# A nanobody against an insect EF-hand domain-containing protein

The surface this nanobody covers is made of short helical stretches and neighbouring loops, mixing nonpolar side chains with charged ones. It belongs to an EF-hand domain-containing protein from Neoptera, and the sequence may represent just one domain. All structures and outcomes here are computed, not measured.

Target: MRQTDVWRSCNKIRAAVFRTGVDLRRWLQPLDPRRTGLLSESQFVSVLAGPLRAAVALSADEIAQLADYFRAADGRVLYQQLCELIHGQSIVLHTF

Starting binder: EVQLVESGGGLVQAGGSLRLSCVASGITLSNNILAWYRQPPGNERDWVATIDRDIKLYADSVKGRFTVSRDNAKNTLYLQMNSLEPEDTATYYCWDLSNDIWGQGTLVTVSS

A model of the two together, with the target as the first chain:
């Protein structure tokens, strides 16, 4: 997946966070009680395509592309890195 | 023992209304992310609605017809279903996403 496609999807998520107050960490971390920073792809997709879909409005293809971009060597998804990108530092959205 | 128990399902005619309840025991639902899912006969579970504090999210197929809410004093999650359609026929499940716990389901049948 190209870097620009990831940033476009992340911009949609940041806009949803701003509009709704959704906190990705509250939605994803409970599925990772050992705090590994990883979720299975099915766990990641289930949250994004299910309860979070109405806030963020990512397509199935966009969700799959995010999962691919954040995929760890063992096939799981580095969801903590996505959360840090969305909630940790906001300057990445800046176009100027 | 930690349990979520759904109730309020039944047979209703198209255009009718039902309110589902999900009562928790052994855990407190306040401040948790809670959801309703449904499983139509012969199909997979589909997301219906989610509540996170004051944030309420709905699947497109139910927007404007269904309302999710909670009563923290009763430790209960609700789903108000209005303008029911035959396509809403399913077993409805509540899910506490924060604890990853599911209820056993309540059947809703909508006849034409």
């Amino acid at each position: 997946m190209r870097q620009t496609d990831v940033w476009r999807s992340c911009n949609k998520i940041r806009a949803a966070v701003f509009r709704t107050g959704v906190d990705l960490r509250r939605w994803l971390q409970p599925l990772d009680p050992r705090r590994t920073g990883l979720l299975s792809e099915s766990q990641f997709v289930s949250v994004l395509a299910g309860p979070l879909r109405a806030a963020v409005a990512l397509s199935a293809d966009e969700i799959a592309q995010l999962a691919d971009y954040f995929r760890a060597a063992d096939g799981r998804v580095l969801y903590q890195q996505l959360c840090e990108l969305i909630h940790g530092q906001s300057i990445v959205l800046h176009t100027f | 023992e930690v349990q979520l128990v759904e109730s309020g399902g039944g047979l209703v005619q198209a255009g009718g209304s039902l309110r589902l309840s999900c009562v928790a025991s052994g855990i407190t639902l306040s401040n948790n992310i809670l959801a309703w899912y449904r499983q139509p006969p012969g199909n997979e579970r589909d997301w219906v609605a989610t509540i996170d504090r004051d944030i309420k999210l709905y699947a497109d197929s139910v927007k404007g017809r269904f309302t999710v809410s909670r009563d923290n004093a009763k430790n209960t999650l609700y789903l108000q279903m209005n303008s029911l359609e035959p396509e809403d026929t399913a077993t409805y499940y509540c899910w506490d996403l924060s604890n990853d716990i599911w209820g056993q389901g309540t059947l809703v049948t909508v006849s034409s």

Numbering runs sequentially along each chain, without an antibody scheme. Every mutation is in the binder and is judged against the current lead, initially the starting design.

## Step 1: R53→E

Consider R53→E in CDR2, which is predicted to worsen binding. Binder R53 lies against target R26 despite their shared positive charge. Glutamate looks like a natural partner, yet the variant has no reliable pose, so charge alone seems a poor guide here. The starting design stays.

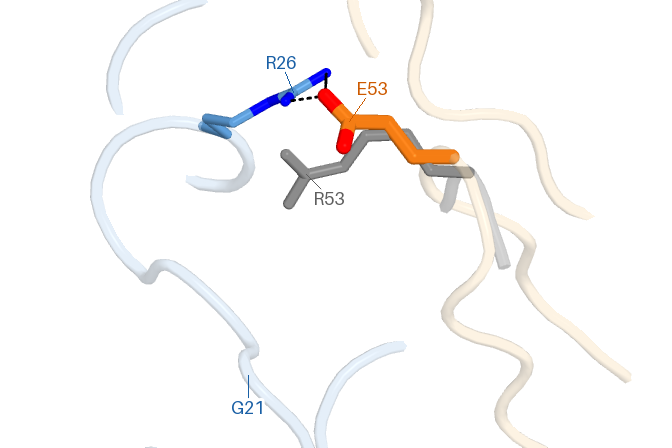
R53→E near target G21 and R26, with the old side chain gray, the new one orange and target residues blue. Here and below, any dashes link polar atoms that lie close in one sampled model; a bond that most other predictions lack is treated as absent in the text.

## Step 2: T50→S

Think of T50→S in CDR2 as a large predicted upgrade to binding. Threonine rests on target W27 and P51, while serine keeps the W27 contact. Shedding a methyl group may ease a tight fit. This becomes the current lead.

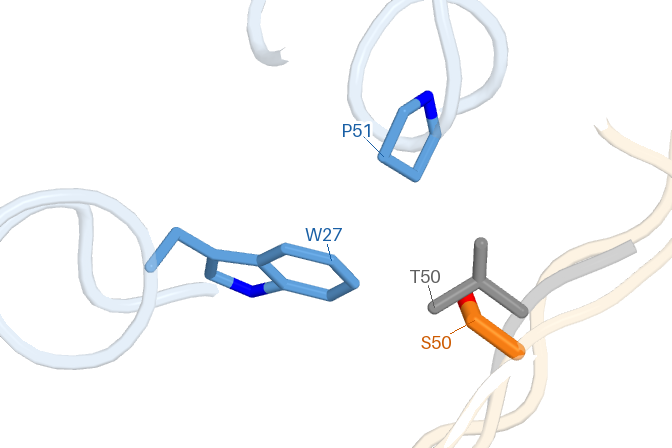
T50→S beside target W27 and P51.

## Step 3: N31→M/R53→K

According to the prediction, N31→M/R53→K makes the binder worse at holding the target. In CDR1, methionine preserves the backbone hydrogen bond to target R26. Lysine keeps the like charge near R26 but loses arginine's packing, a possible cost that this pair cannot isolate. Both are dropped.

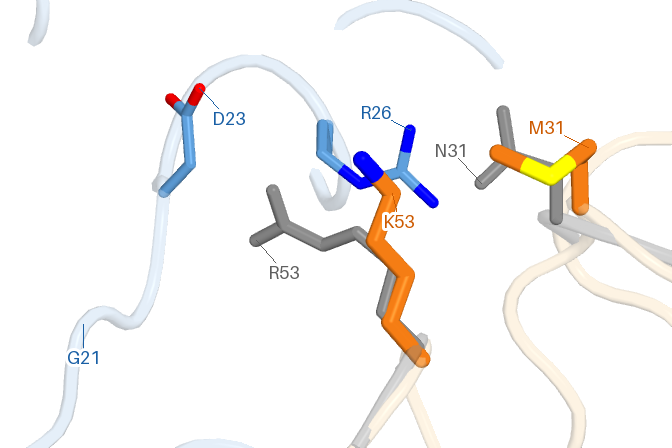
N31→M/R53→K near target G21, D23 and R26.

## Step 4: I33→V

Consider I33→V in CDR1, which is expected to improve binding. Both side chains touch target R26 and W27. The smaller valine may let neighbours settle closer: binder D52 now packs against R26, and framework D46 gains a salt bridge to target R53. V33 is carried forward.

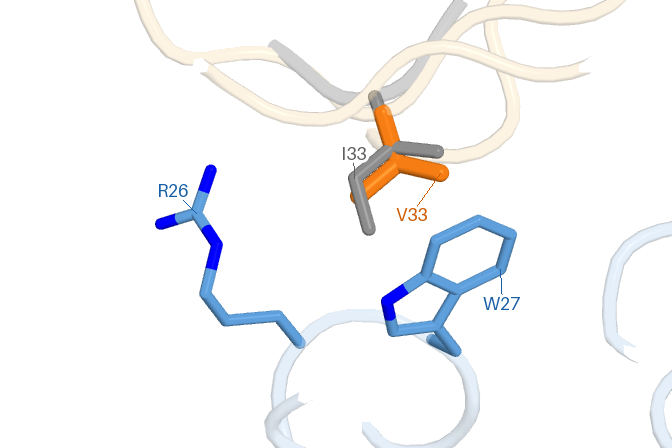
I33→V against target R26 and W27.

## Step 5: N32→S/S50→T

Think of N32→S/S50→T as a major downgrade to predicted binding. In the current lead, CDR1 residue N32 only grazes target R26, while S50 contacts W27 and hydrogen-bonds to the P51 backbone. The variant has no dependable pose and is discarded. Step 2 makes threonine the suspect, though S32 may contribute.

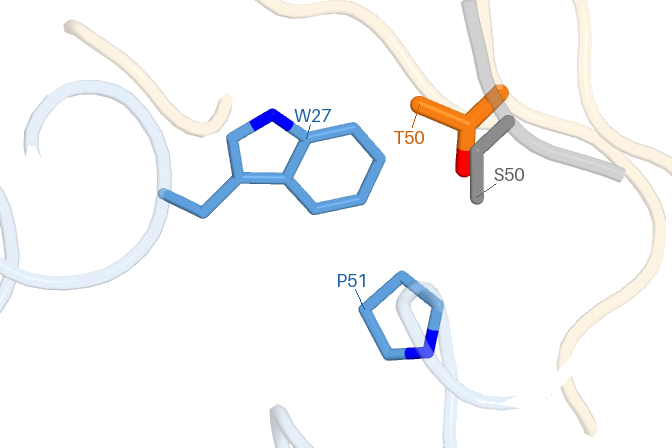
S50→T beside target W27 and P51.

## Step 6: L97→N

According to the prediction, L97→N in CDR3 leaves the hold on the target about the same. Leucine packs against target W27 and P30; asparagine keeps W27 and hydrogen-bonds to its backbone. Binder D52 and L57 lose their links to W27, perhaps cancelling the gain. The current lead stands.

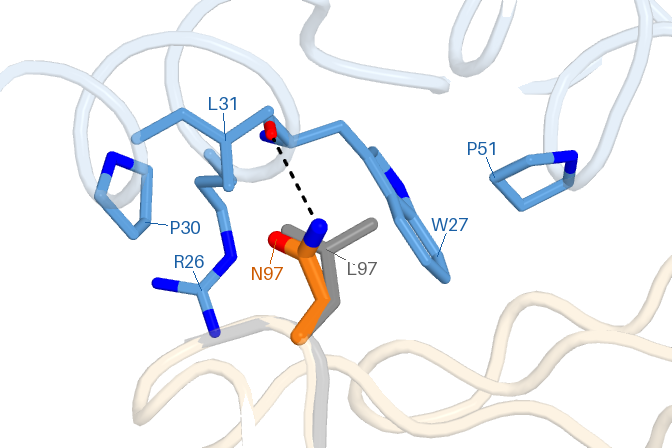
L97→N among target R26, W27, P30, L31 and P51.

## Step 7: N32→W/W95→V

Consider N32→W/W95→V, which is predicted to weaken binding sharply. It puts a bulky ring at the edge of target R26 and removes the CDR3 ring resting on target P51. With no trustworthy pose, crowding and lost packing are both plausible causes. Neither mutation is kept.

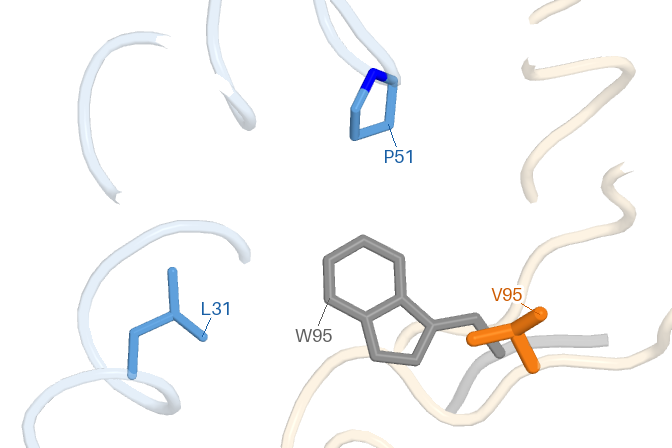
W95→V near target L31 and P51.

## Step 8: S50→T/R53→G

Think of S50→T/R53→G as a steep downgrade to modelled binding. The methyl group returns beside target W27 and P51, and the side chain covering target R26 disappears. No convincing pose emerges, and either change could be responsible. The current lead is unchanged.

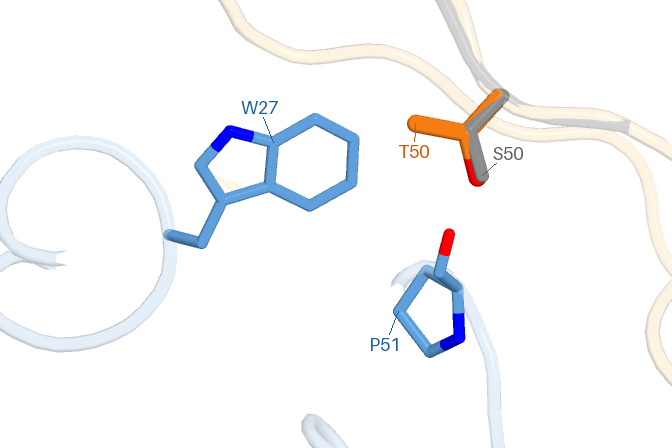
S50→T near target W27 and P51, with the variant laid onto the earlier design's pose.

## Step 9: L97→N/D100→R

According to the prediction, L97→N/D100→R gives the binder a better hold. In CDR3, D100 touches only target L31, whereas the longer arginine lies along P30, L31 and P33 and hydrogen-bonds to the P30 backbone. N97 bonds to the backbone of target R26 and W27.

Elsewhere, binder R53 gains a bond to the target G21 backbone, while the D46 salt bridge and the hydrogen bonds from S50 and D52 lapse. Since L97→N alone is neutral, arginine probably drives the gain, possibly with help from N97. Both enter the current lead.

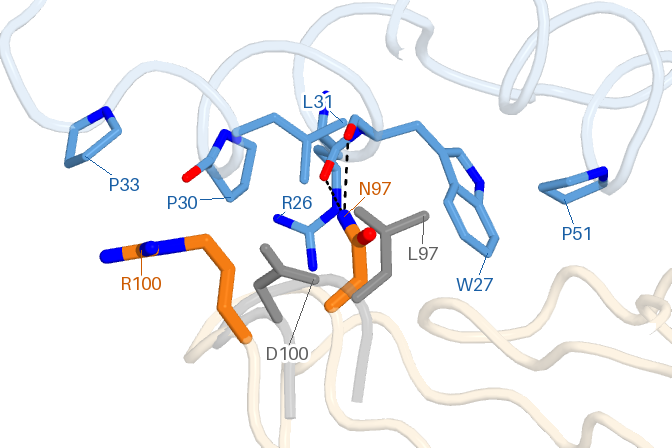
L97→N/D100→R among target R26, W27, P30, L31, P33 and P51.

## Step 10: L34→F

Consider L34→F in CDR1, which is expected to worsen binding. Leucine has no stable target contact, and phenylalanine merely brushes target W27. These contacts do not explain the loss, although extra bulk might disturb the binder's own packing. L34 stays.

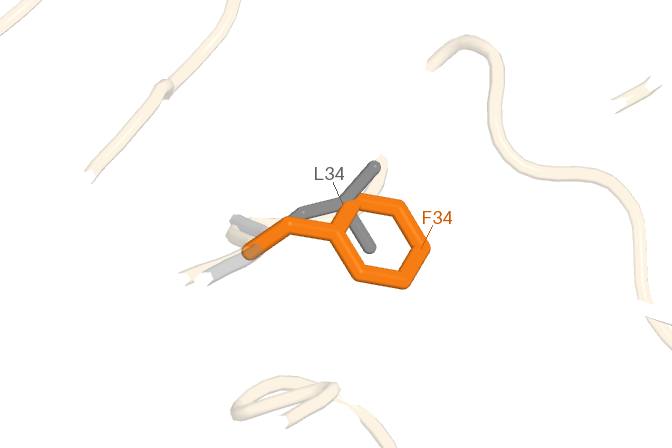
L34→F, with no target residue close enough to draw.

## Step 11: D52→Y

Think of D52→Y in CDR2 as a severe downgrade to predicted binding. Aspartate packs against target R26 and forms a salt bridge with it. Tyrosine is neutral and much larger, and the model finds no credible pose. Lost charge pairing, crowding or both may be responsible. D52 stays.

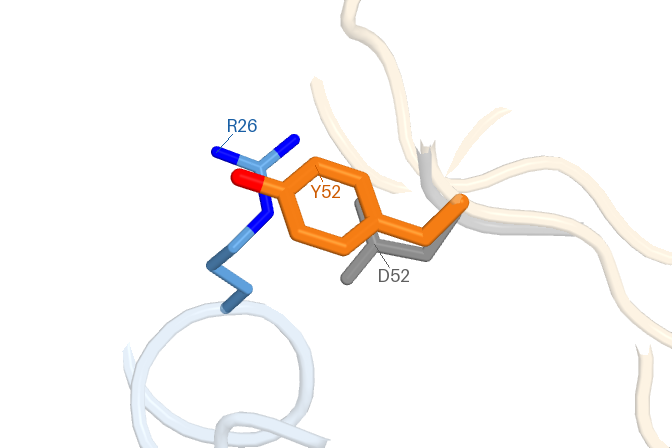
D52→Y near target R26, with the variant laid onto the earlier design's pose.

## Step 12: L34→F/A59→G

According to the prediction, L34→F/A59→G loosens the binder's hold. F34 again just skims target W27, and CDR2 position 59 makes no lasting contact in either form. The result resembles L34→F alone, with no sign of rescue by glycine. The pair is dropped.

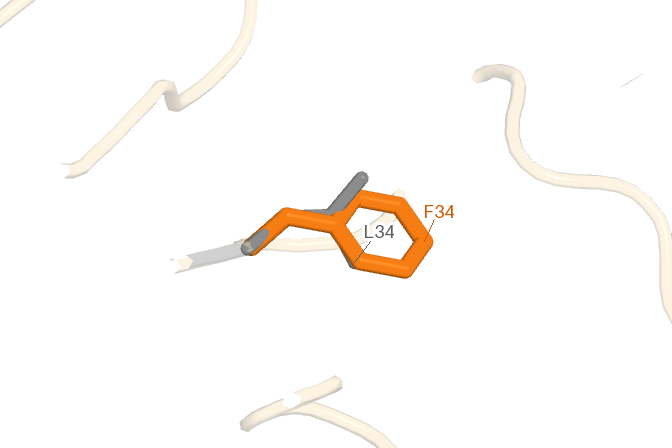
L34→F, with no target residue near enough to show.

## Step 13: Y58→H

Consider Y58→H in CDR2, which leaves computed binding roughly unchanged. Both rings make only glancing contact with target A54, so little seems to be at stake. The current lead keeps Y58.

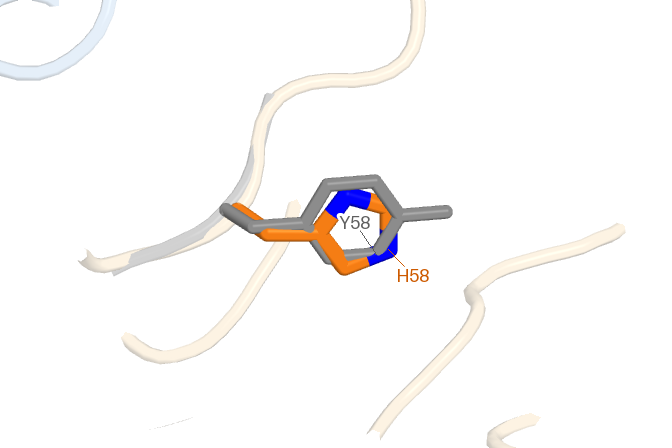
Y58→H, with no target residue within drawing range.

## Step 14: V33→P/K56→L

Think of V33→P/K56→L as a predicted upgrade to binding. Proline retains valine's contacts with target R26 and W27, while CDR2 position 56 has no consistent contact before or after. Binder N31 gains another hydrogen bond to R26, the D46 salt bridge and S50 hydrogen bond return, and binder R53 loses its bond to target G21.

Proline may stiffen CDR1 in a useful shape, but the two mutations cannot be separated. Both join the current lead.

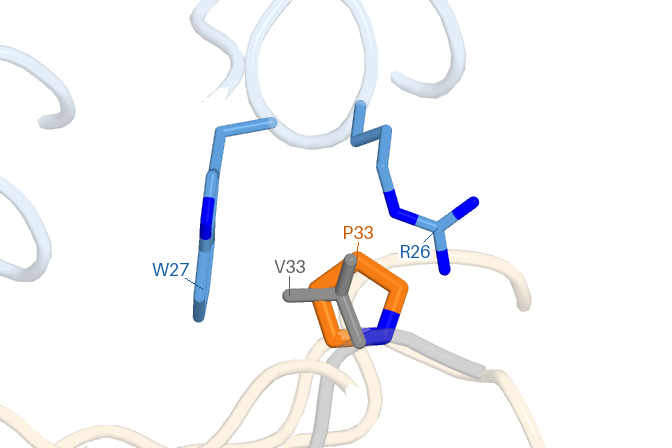
V33→P against target R26 and W27.

## Step 15: S50→V/I55→V

According to the prediction, S50→V/I55→V makes the binder far worse at holding the target. V50 still touches target W27 and P51 but has no hydroxyl for the P51 backbone. In CDR2, V55 retains isoleucine's contacts with target G21 and V22. Binder N31 loses its added hydrogen bond, and R100 leaves target P33.

Valine is branched like threonine, which points to position 50, though V55 may share the blame. Neither is kept.

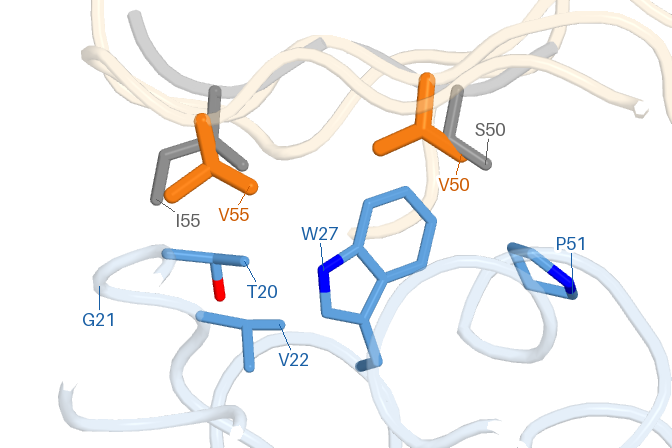
S50→V/I55→V near target T20, G21, V22, W27 and P51.

## Step 16: L57→W

Consider L57→W in CDR2, which is predicted to worsen binding. Leucine sits on target L52 and A55; tryptophan also reaches V22, W27 and A54. However, binder S50 stops packing on target P51 and I55 loses V22, suggesting that the ring displaces its neighbours. L57 stays.

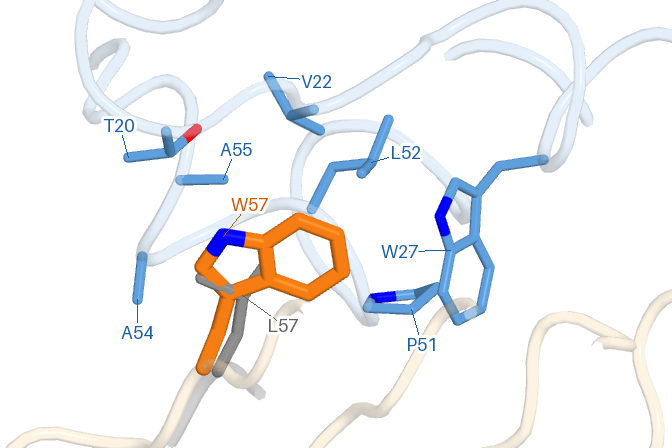
L57→W among target T20, V22, W27, P51, L52, A54 and A55.

## What this target wants

The best design comes from step 14 and carries I33→P/T50→S/K56→L/L97→N/D100→R. Its modelled interface is confident, and its predicted binding is far better than at the start.

Final binder: EVQLVESGGGLVQAGGSLRLSCVASGITLSNNPLAWYRQPPGNERDWVASIDRDILLYADSVKGRFTVSRDNAKNTLYLQMNSLEPEDTATYYCWDNSNRIWGQGTLVTVSS

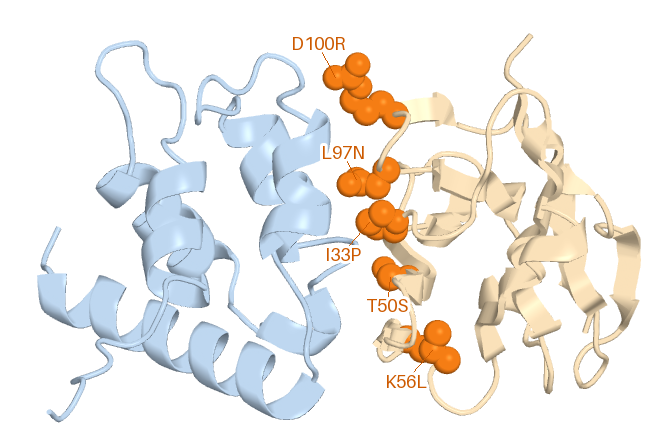
The final complex, with the target pale blue, the binder pale orange and side chains that differ from the start as orange spheres.

The predictions favor a close fit around target R26 and W27: a compact valine or proline at binder position 33, aspartate at 52 for the salt bridge, and hydrogen bonding from N31. Binder R53 fares better than any variant replacing it, despite its like charge. The clearest single gain comes from small, polar serine at 50, beside target W27 and P51.

Around this centre, the predictions favor arginine at 100, reaching across target P30, L31 and P33, with asparagine at 97 bonding to exposed backbone. Binder I55 and L57 supply medium-sized nonpolar contacts. Framework W47 covers target G50, P51, R53 and A54, and D46 pairs with target R53, though neither is varied here.

The predictions argue against branched side chains at 50, glutamate at 53, and large aromatic rings at 34, 52 and 57. Touching more of this target does not by itself improve predicted binding.